# An antibody Fv against a YcgL domain

An arginine stands out in this site, at the end of a loop just before a strand, within reach of both antibody chains. Exposed hydrophobic side chains and other charged residues surround it. The target is the YcgL domain-containing protein P873_08430 from Xanthomonadales, possibly just one domain of it. Every complex described here is a model, and every outcome is computed from such models, not measured.

Target: MQAFVYKSLRRQGSYLYLARRDDFSTVPEPVLAPLGRLEFVLEFALTADRRLAQADPAVVRRNLTDRGFHLQVPPTMPDPMVDG

Starting Fv: VH: QVQLVESGGGVVQPGRSLRLSCAASGFTFSKYEMHWVRQTPDRGLEWVAIILDGGDEAFYADSVKGRFTISRDNYKNTLYLQMNSLRAEDTAVYFCARGLNSDSSGDGFDYWGQGTLVTVSS VL: DIQMTQSPSTLSASVGDRVTITCRASQSVSDYLAWYQQKPGKAPKLLIYKASTLYTGVPSRFSGSGSGTEFTLTISGLQPDDFVTYYCLQNRVSATFGQGTKVEIK

Folding the sequences together gives this model.
Amino acid sequence: MQAFVYKSLRRQGSYLYLARRDDFSTVPEPVLAPLGRLEFVLEFALTADRRLAQADPAVVRRNLTDRGFHLQVPPTMPDPMVDG
Amino acid sequence: QVQLVESGGGVVQPGRSLRLSCAASGFTFSKYEMHWVRQTPDRGLEWVAIILDGGDEAFYADSVKGRFTISRDNYKNTLYLQMNSLRAEDTAVYFCARGLNSDSSGDGFDYWGQGTLVTVSS
Amino acid sequence: DIQMTQSPSTLSASVGDRVTITCRASQSVSDYLAWYQQKPGKAPKLLIYKASTLYTGVPSRFSGSGSGTEFTLTISGLQPDDFVTYYCLQNRVSATFGQGTKVEIK
């Protein structure tokens, strides 16, 4: 399946993955609102053997299939909106 | 006060290159994301590119991706747009604009230059 | 891309009138919607950001409302300088302007 990746400019280190390019209709507002401005970064094939630096590819594939989106946040970095 | 002044516009043939500059003053330039926006009478306003405050990351409208490069020199308080492989549809007034607030909040653009005209004509 | 559709394209009114300009997004842009005024030969001027927040120095006769996909700019008591063009901008995903609404004197 294809994944379409968007970077949050407000919450650095946060990325939103979509199953369809520019289709945010499946993303709940409480997920979208904190992210601020989004910019498209890249598209890639999420194959069974694909490796991801910050996420488990099986979790990403399941979320894209079941919800239409996956939110990747930095696991160890401070929230820039709080630390400001 | 905050001032943005574009320069470098002119008449060029299709396929040629042109470099625009935007001189900034009256604010801490290095703390703000900066944009290029262009305008034509028939297509209106079109966002072109953004560069983040450190200059490390840039993003482009699909219509210019691969042909245009936004850059900045935070020492000189200057924003640039390198425009390669110019097409007739790139003819427009080009504005530089400052992002509202310094935190990449997505709140739009508060200060704009007066614009510089680029005409791509054979 | 998120499409922004303004209506009407042209609006005729008189000094003192209350007018409403609408902007519709093809998908939700939350409240990441701005309104600009542009006088002939000048750069756009920010009026409203975050759908309803009045930018510093903008007269209170301008107001914005809406969220998601439907947004409205209202001008209460048109002044002579208000007979110009207005644009909405979504800045949720990249940036997209509406096509503009020209406000003309009747």
């Amino acid at each position: 399946m294809q994944a379409f990746v968007y970077k949050s400019l407000r919450r650095q280190g946060s990325y939103l993955y979509l199953a369809r390019r520019d289709d945010f209709s499946t993303v709940p507002e409480p997920v979208l609102a904190p992210l601020g401005r989004l910019e498209f970064v890249l598209e890639f094939a999420l194959t069974a053997d694909r490796r991801l630096a910050q996420a488990d590819p099986a979790v990403v594939r399941r979320n894209l299939t079941d919800r239409g989106f996956h939110l990747q946040v930095p696991p160890t970095m401070p929230d820039p909106m709080v630390d400001g | 006060q905050v001032q943005l002044v574009e320069s470098g516009g002119g008449v060029v043939q299709p396929g040629r290159s042109l470099r625009l500059s935007c001189a900034a003053s009256g604010f801490t330039f290095s703390k703000y994301e900066m944009h290029w926006v262009r305008q034509t009478p028939d297509r209106g306003l079109e966002w072109v590119a953004i560069i983040l405050d450190g200059g490390d990351e840039a993003f482009y409208a699909d219509s210019v991706k691969g042909r245009f490069t936004i850059s900045r020199d935070n020492y000189k308080n200057t924003l640039y747009l390198q425009m390669n492989s110019l097409r007739a549809e790139d003819t427009a007034v080009y504005f530089c604009a400052r992002g509202l607030n310094s935190d990449s909040s997505g709140d739009g653009f508060d200060y704009w230059g007066q614009g510089t005209l680029v005409t791509v004509s054979s | 891309d998120i499409q922004m559709t303004q209506s009407p394209s042209t609006l005729s009114a008189s000094v003192g009138d209350r007018v409403t300009i609408t902007c519709r997004a093809s998908q939700s842009v939350s409240d990441y919607l701005a309104w600009y005024q542009q006088k002939p030969g000048k750069a756009p001027k920010l009026l409203i950001y975050k759908a309803s927040t009045l930018y510093t120095g903008v007269p209170s006769r301008f107001s914005g409302s809406g969220s998601g996909t439907e947004f409205t700019l209202t001008i209460s008591g048109l002044q002579p300088d208000d007979f110009v063009t207005y644009y909405c901008l979504q800045n949720r995903v990249s940036a997209t302007f509406g096509q503009g609404t020209k406000v003309e004197i009747k």

Numbering is sequential along each chain. Each candidate is compared with the parent, the best design up to that point.

1. Light-chain Y55H/S94P replaces Tyr55, which has no steady target contact, and Ser94 in CDR-L3, which forms a backbone hydrogen bond with target Leu38. The calculation disfavors the pair. Neither new residue holds a contact. Proline lacks an amide hydrogen and constrains the backbone, so it is the likelier cause, though the mutations are not tested separately.

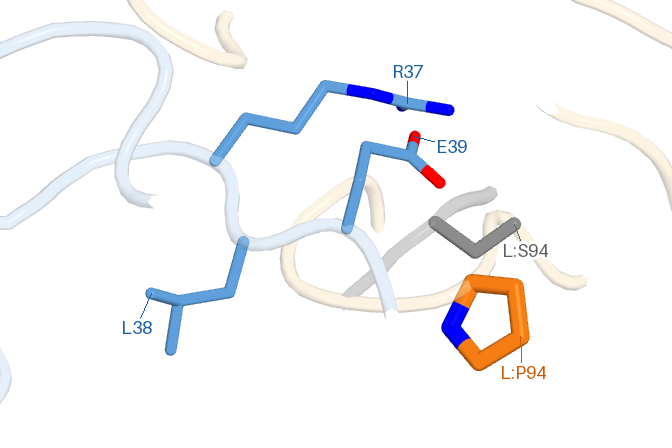
Light-chain S94P near target Arg37, Leu38 and Glu39, with the old side chain gray, the new one orange and the target's residues blue. These views use one predicted model apiece and draw its polar contacts as dashes; the discussion ignores those that don't recur across predictions.

2. Heavy-chain F59I exchanges a CDR-H2 ring that lies against target Leu9 and Glu39 for a branched aliphatic group. Binding is predicted to diminish sharply, and the complex cannot be modeled reliably. The flat ring may cover this surface in a way isoleucine cannot.

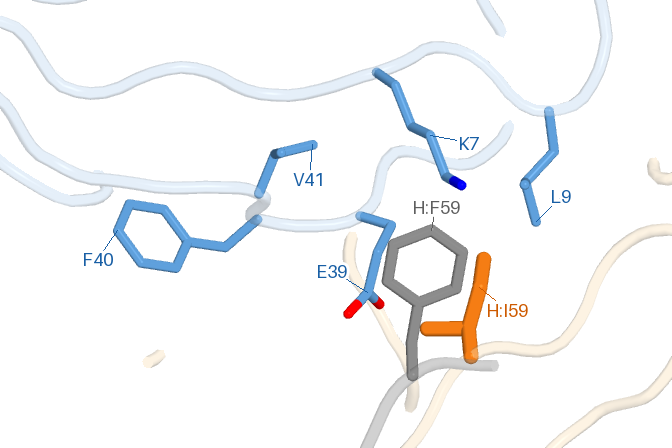
Heavy-chain F59I with target Lys7, Leu9, Glu39, Phe40 and Val41.

3. In heavy-chain H35Y/E57Y, tyrosines replace His35, which grazes target Arg37, and Glu57, which rests against target Lys7 in a salt bridge. This candidate underperforms badly in silico, leaving its placement uncertain. Loss of the charge pair, crowding at position 35, or both could be responsible.

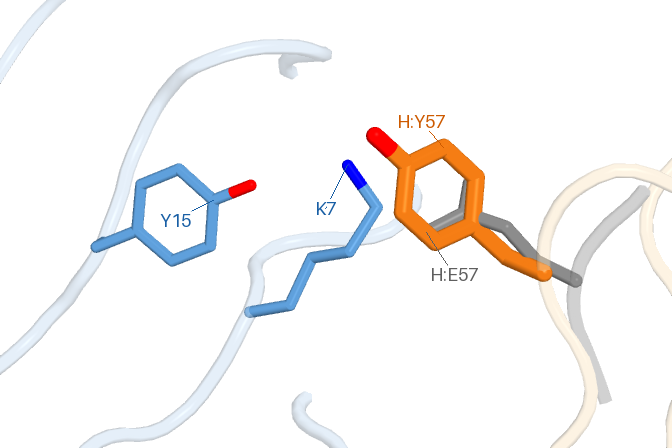
Heavy-chain E57Y with target Lys7 and Tyr15.

4. Light-chain V93I lengthens a CDR-L3 side chain that sits against target Phe24. The calculation favors it, and it becomes the parent. Ile93 reaches target Leu38 as well as Phe24, while light-chain Ser94 gains a hydrogen bond to target Glu39. The added carbon probably fills the hydrophobic patch more completely.

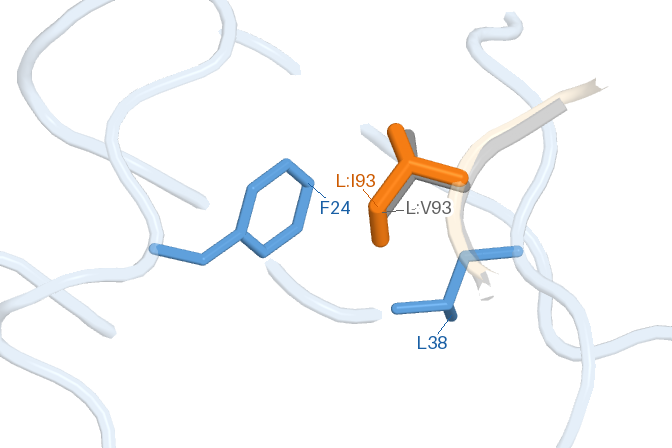
Light-chain V93I with target Phe24 and Leu38.

5. Heavy-chain G99N/light-chain S94G alters Gly99 in CDR-H3, which has no steady contact, and Ser94, which bonds to the target's Leu38 backbone and to Glu39. The combination is predicted to boost binding, and both mutations are carried forward. Asn99 hydrogen-bonds to target Arg37, while Gly94 keeps only the backbone bond. The new polar contact may help, but this comparison cannot apportion the credit.

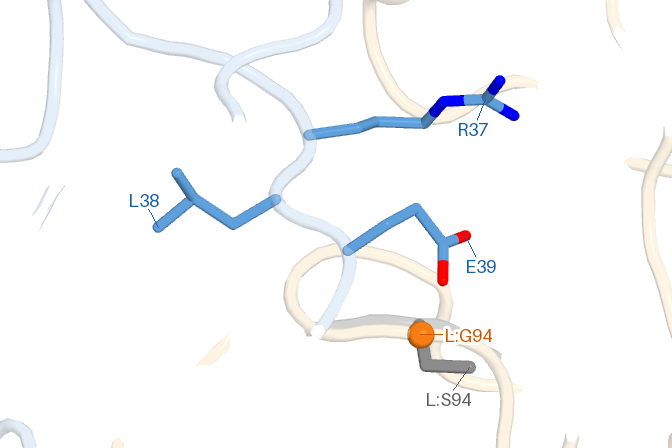
Light-chain S94G with target Arg37, Leu38 and Glu39.

6. Light-chain N91S shortens a CDR-L3 residue that, in this parent, only brushes target Arg37. The calculation is indifferent, so Asn91 stays. Serine makes the same marginal contact, suggesting that little rests on this side chain.

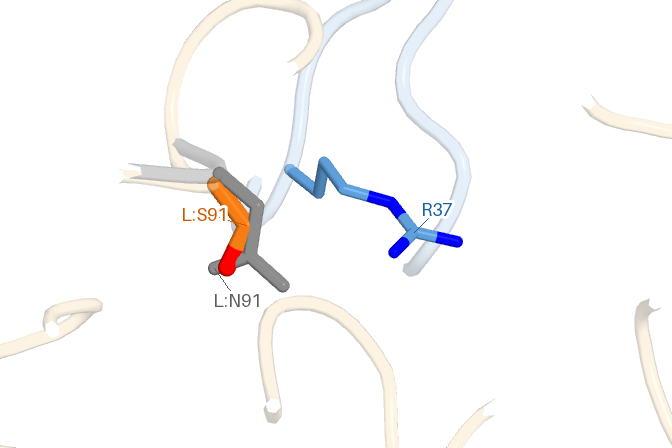
Light-chain N91S with target Arg37.

7. Heavy-chain S104N enlarges a CDR-H3 serine lying against target Leu9 and Arg10. Predicted binding is essentially unchanged, and the parent is kept. Asn104 still touches Leu9 and hydrogen-bonds to its backbone and to Arg37, but leaves Arg10. The new bonds may merely offset that loss and the cost of displacing water.

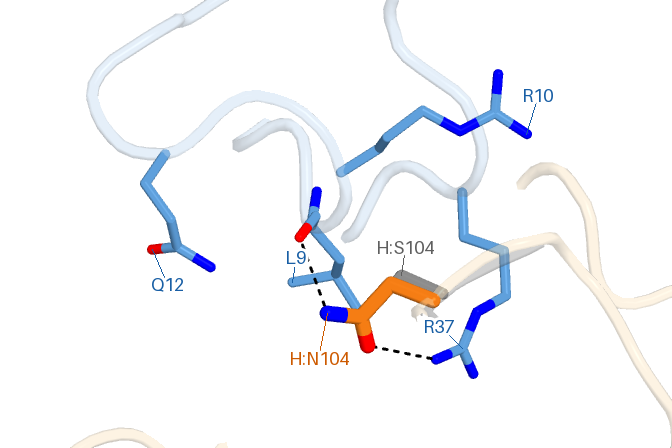
Heavy-chain S104N with target Leu9, Arg10, Gln12 and Arg37.

8. Light-chain Y32S removes a CDR-L1 ring that covers target Gly36 and Arg37 and hydrogen-bonds to Arg10. The calculation strongly disfavors it. Ser32 makes no lasting contact, and light-chain Ile93 loses target Leu38. New hydrogen bonds from light-chain Ser30 to target Glu29, and from light-chain Arg92 to the target's Leu32 backbone, do not compensate. Serine seems too short to span this loop.

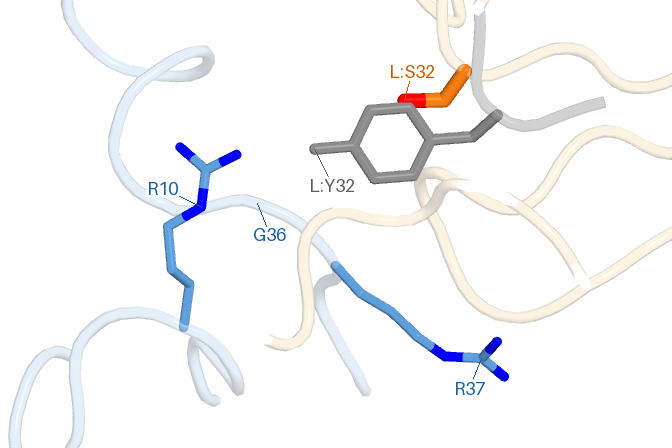
Light-chain Y32S with target Arg10, Gly36 and Arg37.

9. Light-chain I93W puts an indole where isoleucine meets target Phe24 and Leu38. The candidate underperforms in silico. Trp93 keeps both contacts and adds target Leu32, so the contacts alone do not explain the result. Its bulk may fit the patch awkwardly.

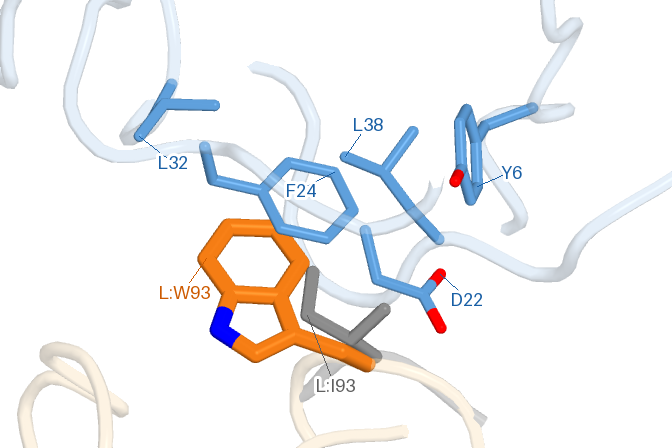
Light-chain I93W with target Tyr6, Asp22, Phe24, Leu32 and Leu38.

10. Light-chain R92N/I93M changes Ile93, on the Phe24 and Leu38 patch, together with Arg92, which pairs with target Glu29, lies along Leu32 and makes a backbone bond to Leu38. A large loss of binding is predicted, and no dependable binding mode emerges. Asparagine has neither arginine's charge nor its reach, but the methionine may share the blame.

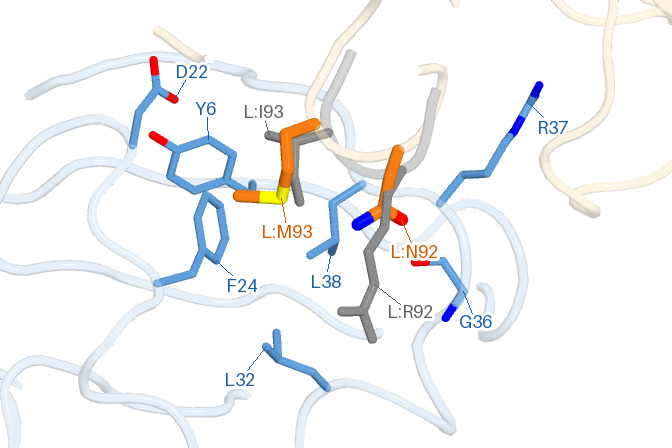
Light-chain R92N/I93M laid onto the parent's pose, with target Tyr6, Asp22, Phe24, Leu32, Gly36, Arg37 and Leu38.

11. Heavy-chain S105E introduces an acid at a CDR-H3 position that just skims target Arg10. It outperforms the parent in silico and takes its place. Glu105 lies against Arg10 and forms a salt bridge with it. Greater length and a complementary charge probably turn a glancing contact into a useful one.

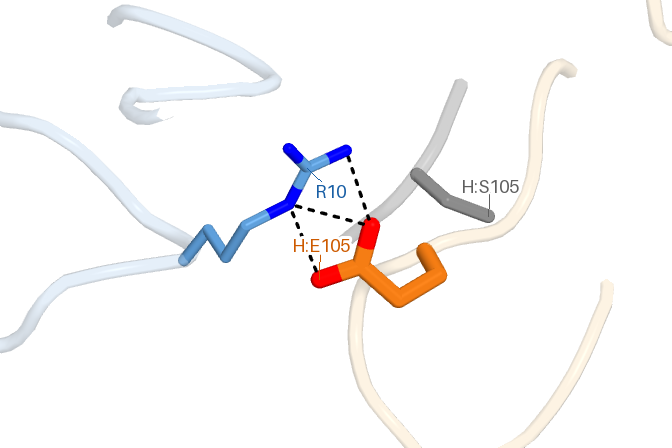
Heavy-chain S105E with target Arg10.

12. Light-chain S28T/I93M replaces Ser28, a CDR-L1 residue without steady contact, and again the isoleucine on target Phe24 and Leu38. The calculation disfavors this heavily. Thr28 grazes target Leu32, and Met93 extends its contacts to Tyr6 and Asp22. Light-chain Arg92 trades its Glu29 salt bridge for bonds to the target backbone, and light-chain Lys50 approaches the like-charged target Arg10. Heavy-chain Phe59 and Lys65 lose target Lys7 and Val41, respectively. Methionine may shift the whole Fv, though it is never tested alone.

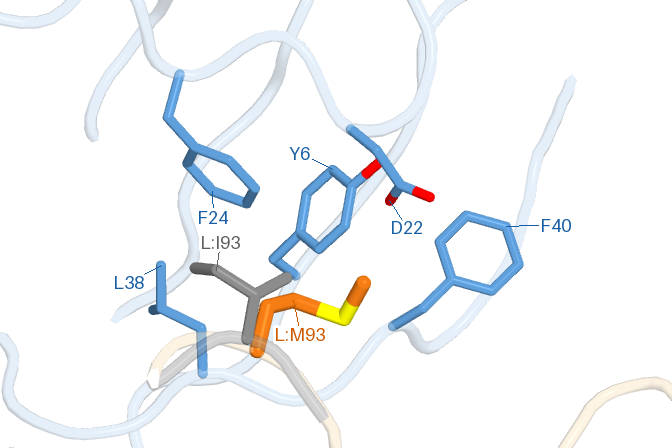
Light-chain I93M with target Tyr6, Asp22, Phe24, Leu38 and Phe40.

13. Light-chain Y32F deletes the hydroxyl from the tyrosine that bonds to target Arg10 and covers Gly36 and Arg37. This is predicted to diminish binding. Phe32 preserves the packing but loses the hydrogen bond. Since serine costs more in its own comparison, ring and hydroxyl both appear to contribute.

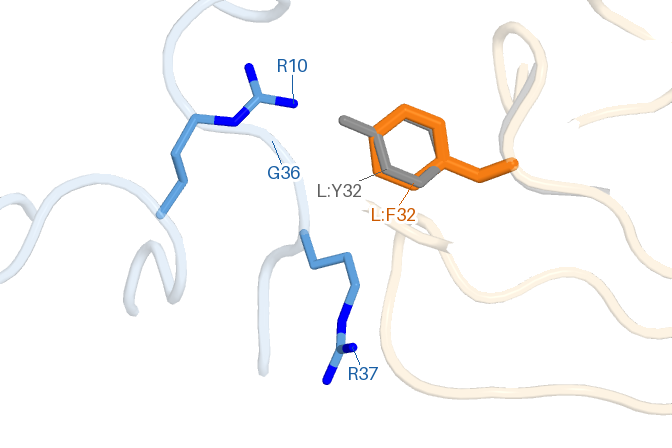
Light-chain Y32F with target Arg10, Gly36 and Arg37.

14. Heavy-chain S102T adds a methyl group to a CDR-H3 residue with no persistent target contact. Candidate and parent perform alike in silico, and the serine stays. Thr102 also remains clear of the target, which likely explains the tie.

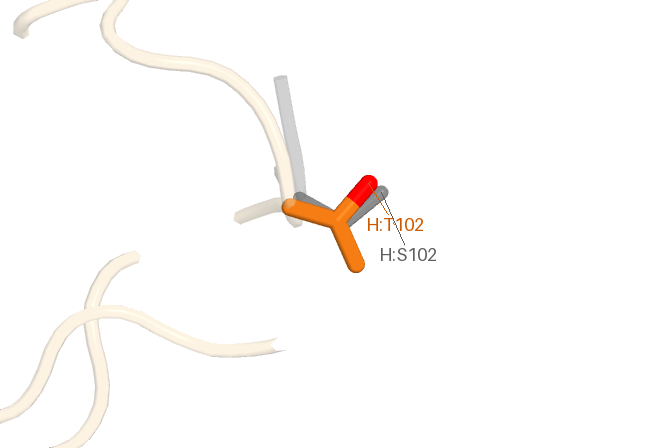
Heavy-chain S102T, with no target residue close enough to be drawn.

15. Light-chain D31N neutralizes a CDR-L1 aspartate that has no steady partner on the target. Predicted binding hardly moves, and the mutation is dropped. Asn31 finds no partner either, so this charge seems to matter little.

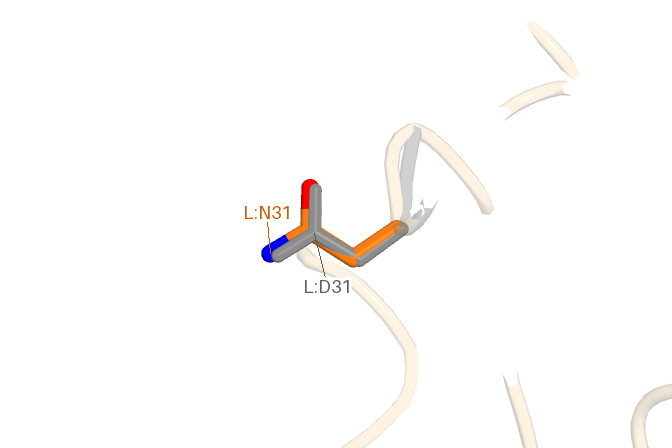
Light-chain D31N, with no target residue near enough to show.

16. Heavy-chain S104N returns in the Glu105 parent, where Ser104 only brushes target Leu9 and Arg37. The calculation shows no preference, and serine is retained. Asn104 settles against Leu9 and bonds to its backbone, another hydrogen bond without a net predicted benefit.

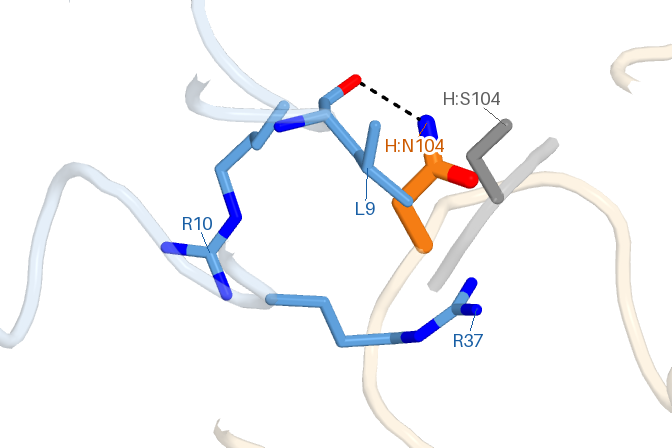
Heavy-chain S104N with target Leu9, Arg10 and Arg37.

17. Light-chain G94S restores the original residue where glycine makes a backbone bond to target Leu38. The two are level in silico, and glycine stays. Ser94 keeps that bond and regains the one to target Glu39, which thus appears dispensable. This points indirectly to heavy-chain G99N as the source of the gain in candidate 5, although the parent has since changed.

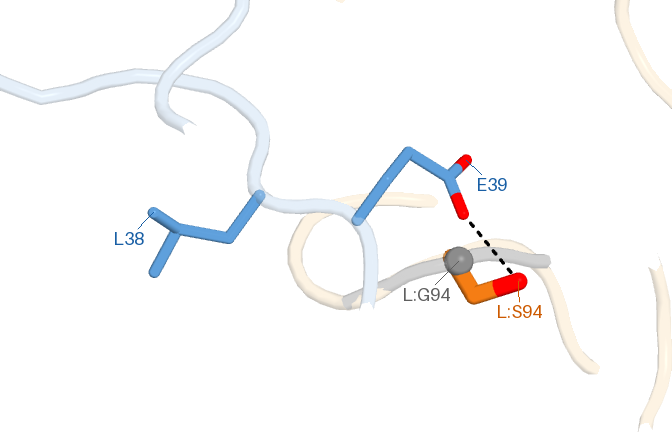
Light-chain G94S with target Leu38 and Glu39.

18. Heavy-chain I50D places an acid in CDR-H2, where isoleucine lightly touches target Leu9, Arg37 and Glu39. No real change in binding is predicted, and the parent stands. Asp50 forms a salt bridge with Arg37, but both it and heavy-chain Glu33 now sit near the acidic target Glu39. Attraction and repulsion plausibly cancel.

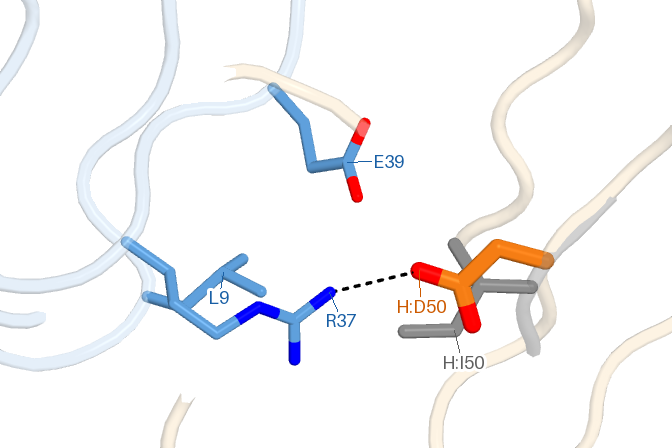
Heavy-chain I50D with target Leu9, Arg37 and Glu39.

The best design overall is candidate 11, carrying heavy-chain G99N/S105E and light-chain V93I/S94G. It far outperforms the starting Fv in silico, with a moderately confident interface. In its model, heavy-chain Glu33 pairs with target Arg37, and the earlier Asn99 bond is not among the steady contacts.

Final Fv: VH: QVQLVESGGGVVQPGRSLRLSCAASGFTFSKYEMHWVRQTPDRGLEWVAIILDGGDEAFYADSVKGRFTISRDNYKNTLYLQMNSLRAEDTAVYFCARNLNSDSEGDGFDYWGQGTLVTVSS VL: DIQMTQSPSTLSASVGDRVTITCRASQSVSDYLAWYQQKPGKAPKLLIYKASTLYTGVPSRFSGSGSGTEFTLTISGLQPDDFVTYYCLQNRIGATFGQGTKVEIK

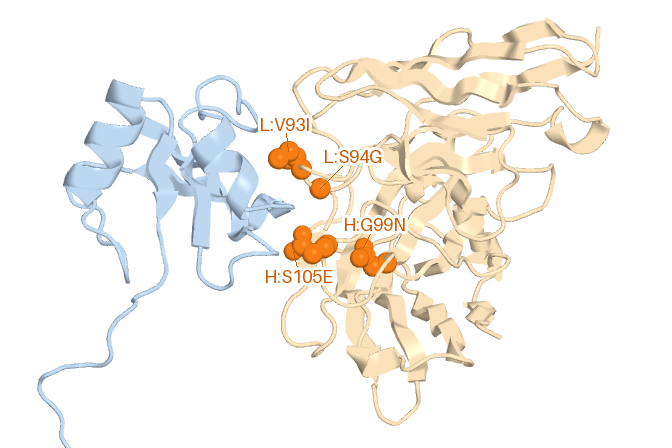
The final complex, with the target pale blue, the binder pale orange and side chains that differ from the start as orange spheres.

On the light chain, the predictions favor tyrosine at 32, with its ring over target Gly36 and Arg37 and its hydroxyl at Arg10. Position 93 suits isoleucine against target Phe24 and Leu38: valine and tryptophan do less well, and both methionine candidates fare poorly. The backbones of 92 and 94 bond to target Leu38, with glycine or serine acceptable at 94 and proline suspect. Arg92, facing target Glu29, is worth keeping, though it is never changed alone.

On the heavy chain, the predictions favor phenylalanine at 59 over target Leu9, glutamate at 105 opposite Arg10, and tentatively asparagine at 99 and glutamate at 57 opposite Lys7. They argue against giving up the rings at light-chain 32 and heavy-chain 59. They also show no reward for an acid that meets target Arg37 at the price of approaching Glu39, or for conservative changes at residues that scarcely reach the target.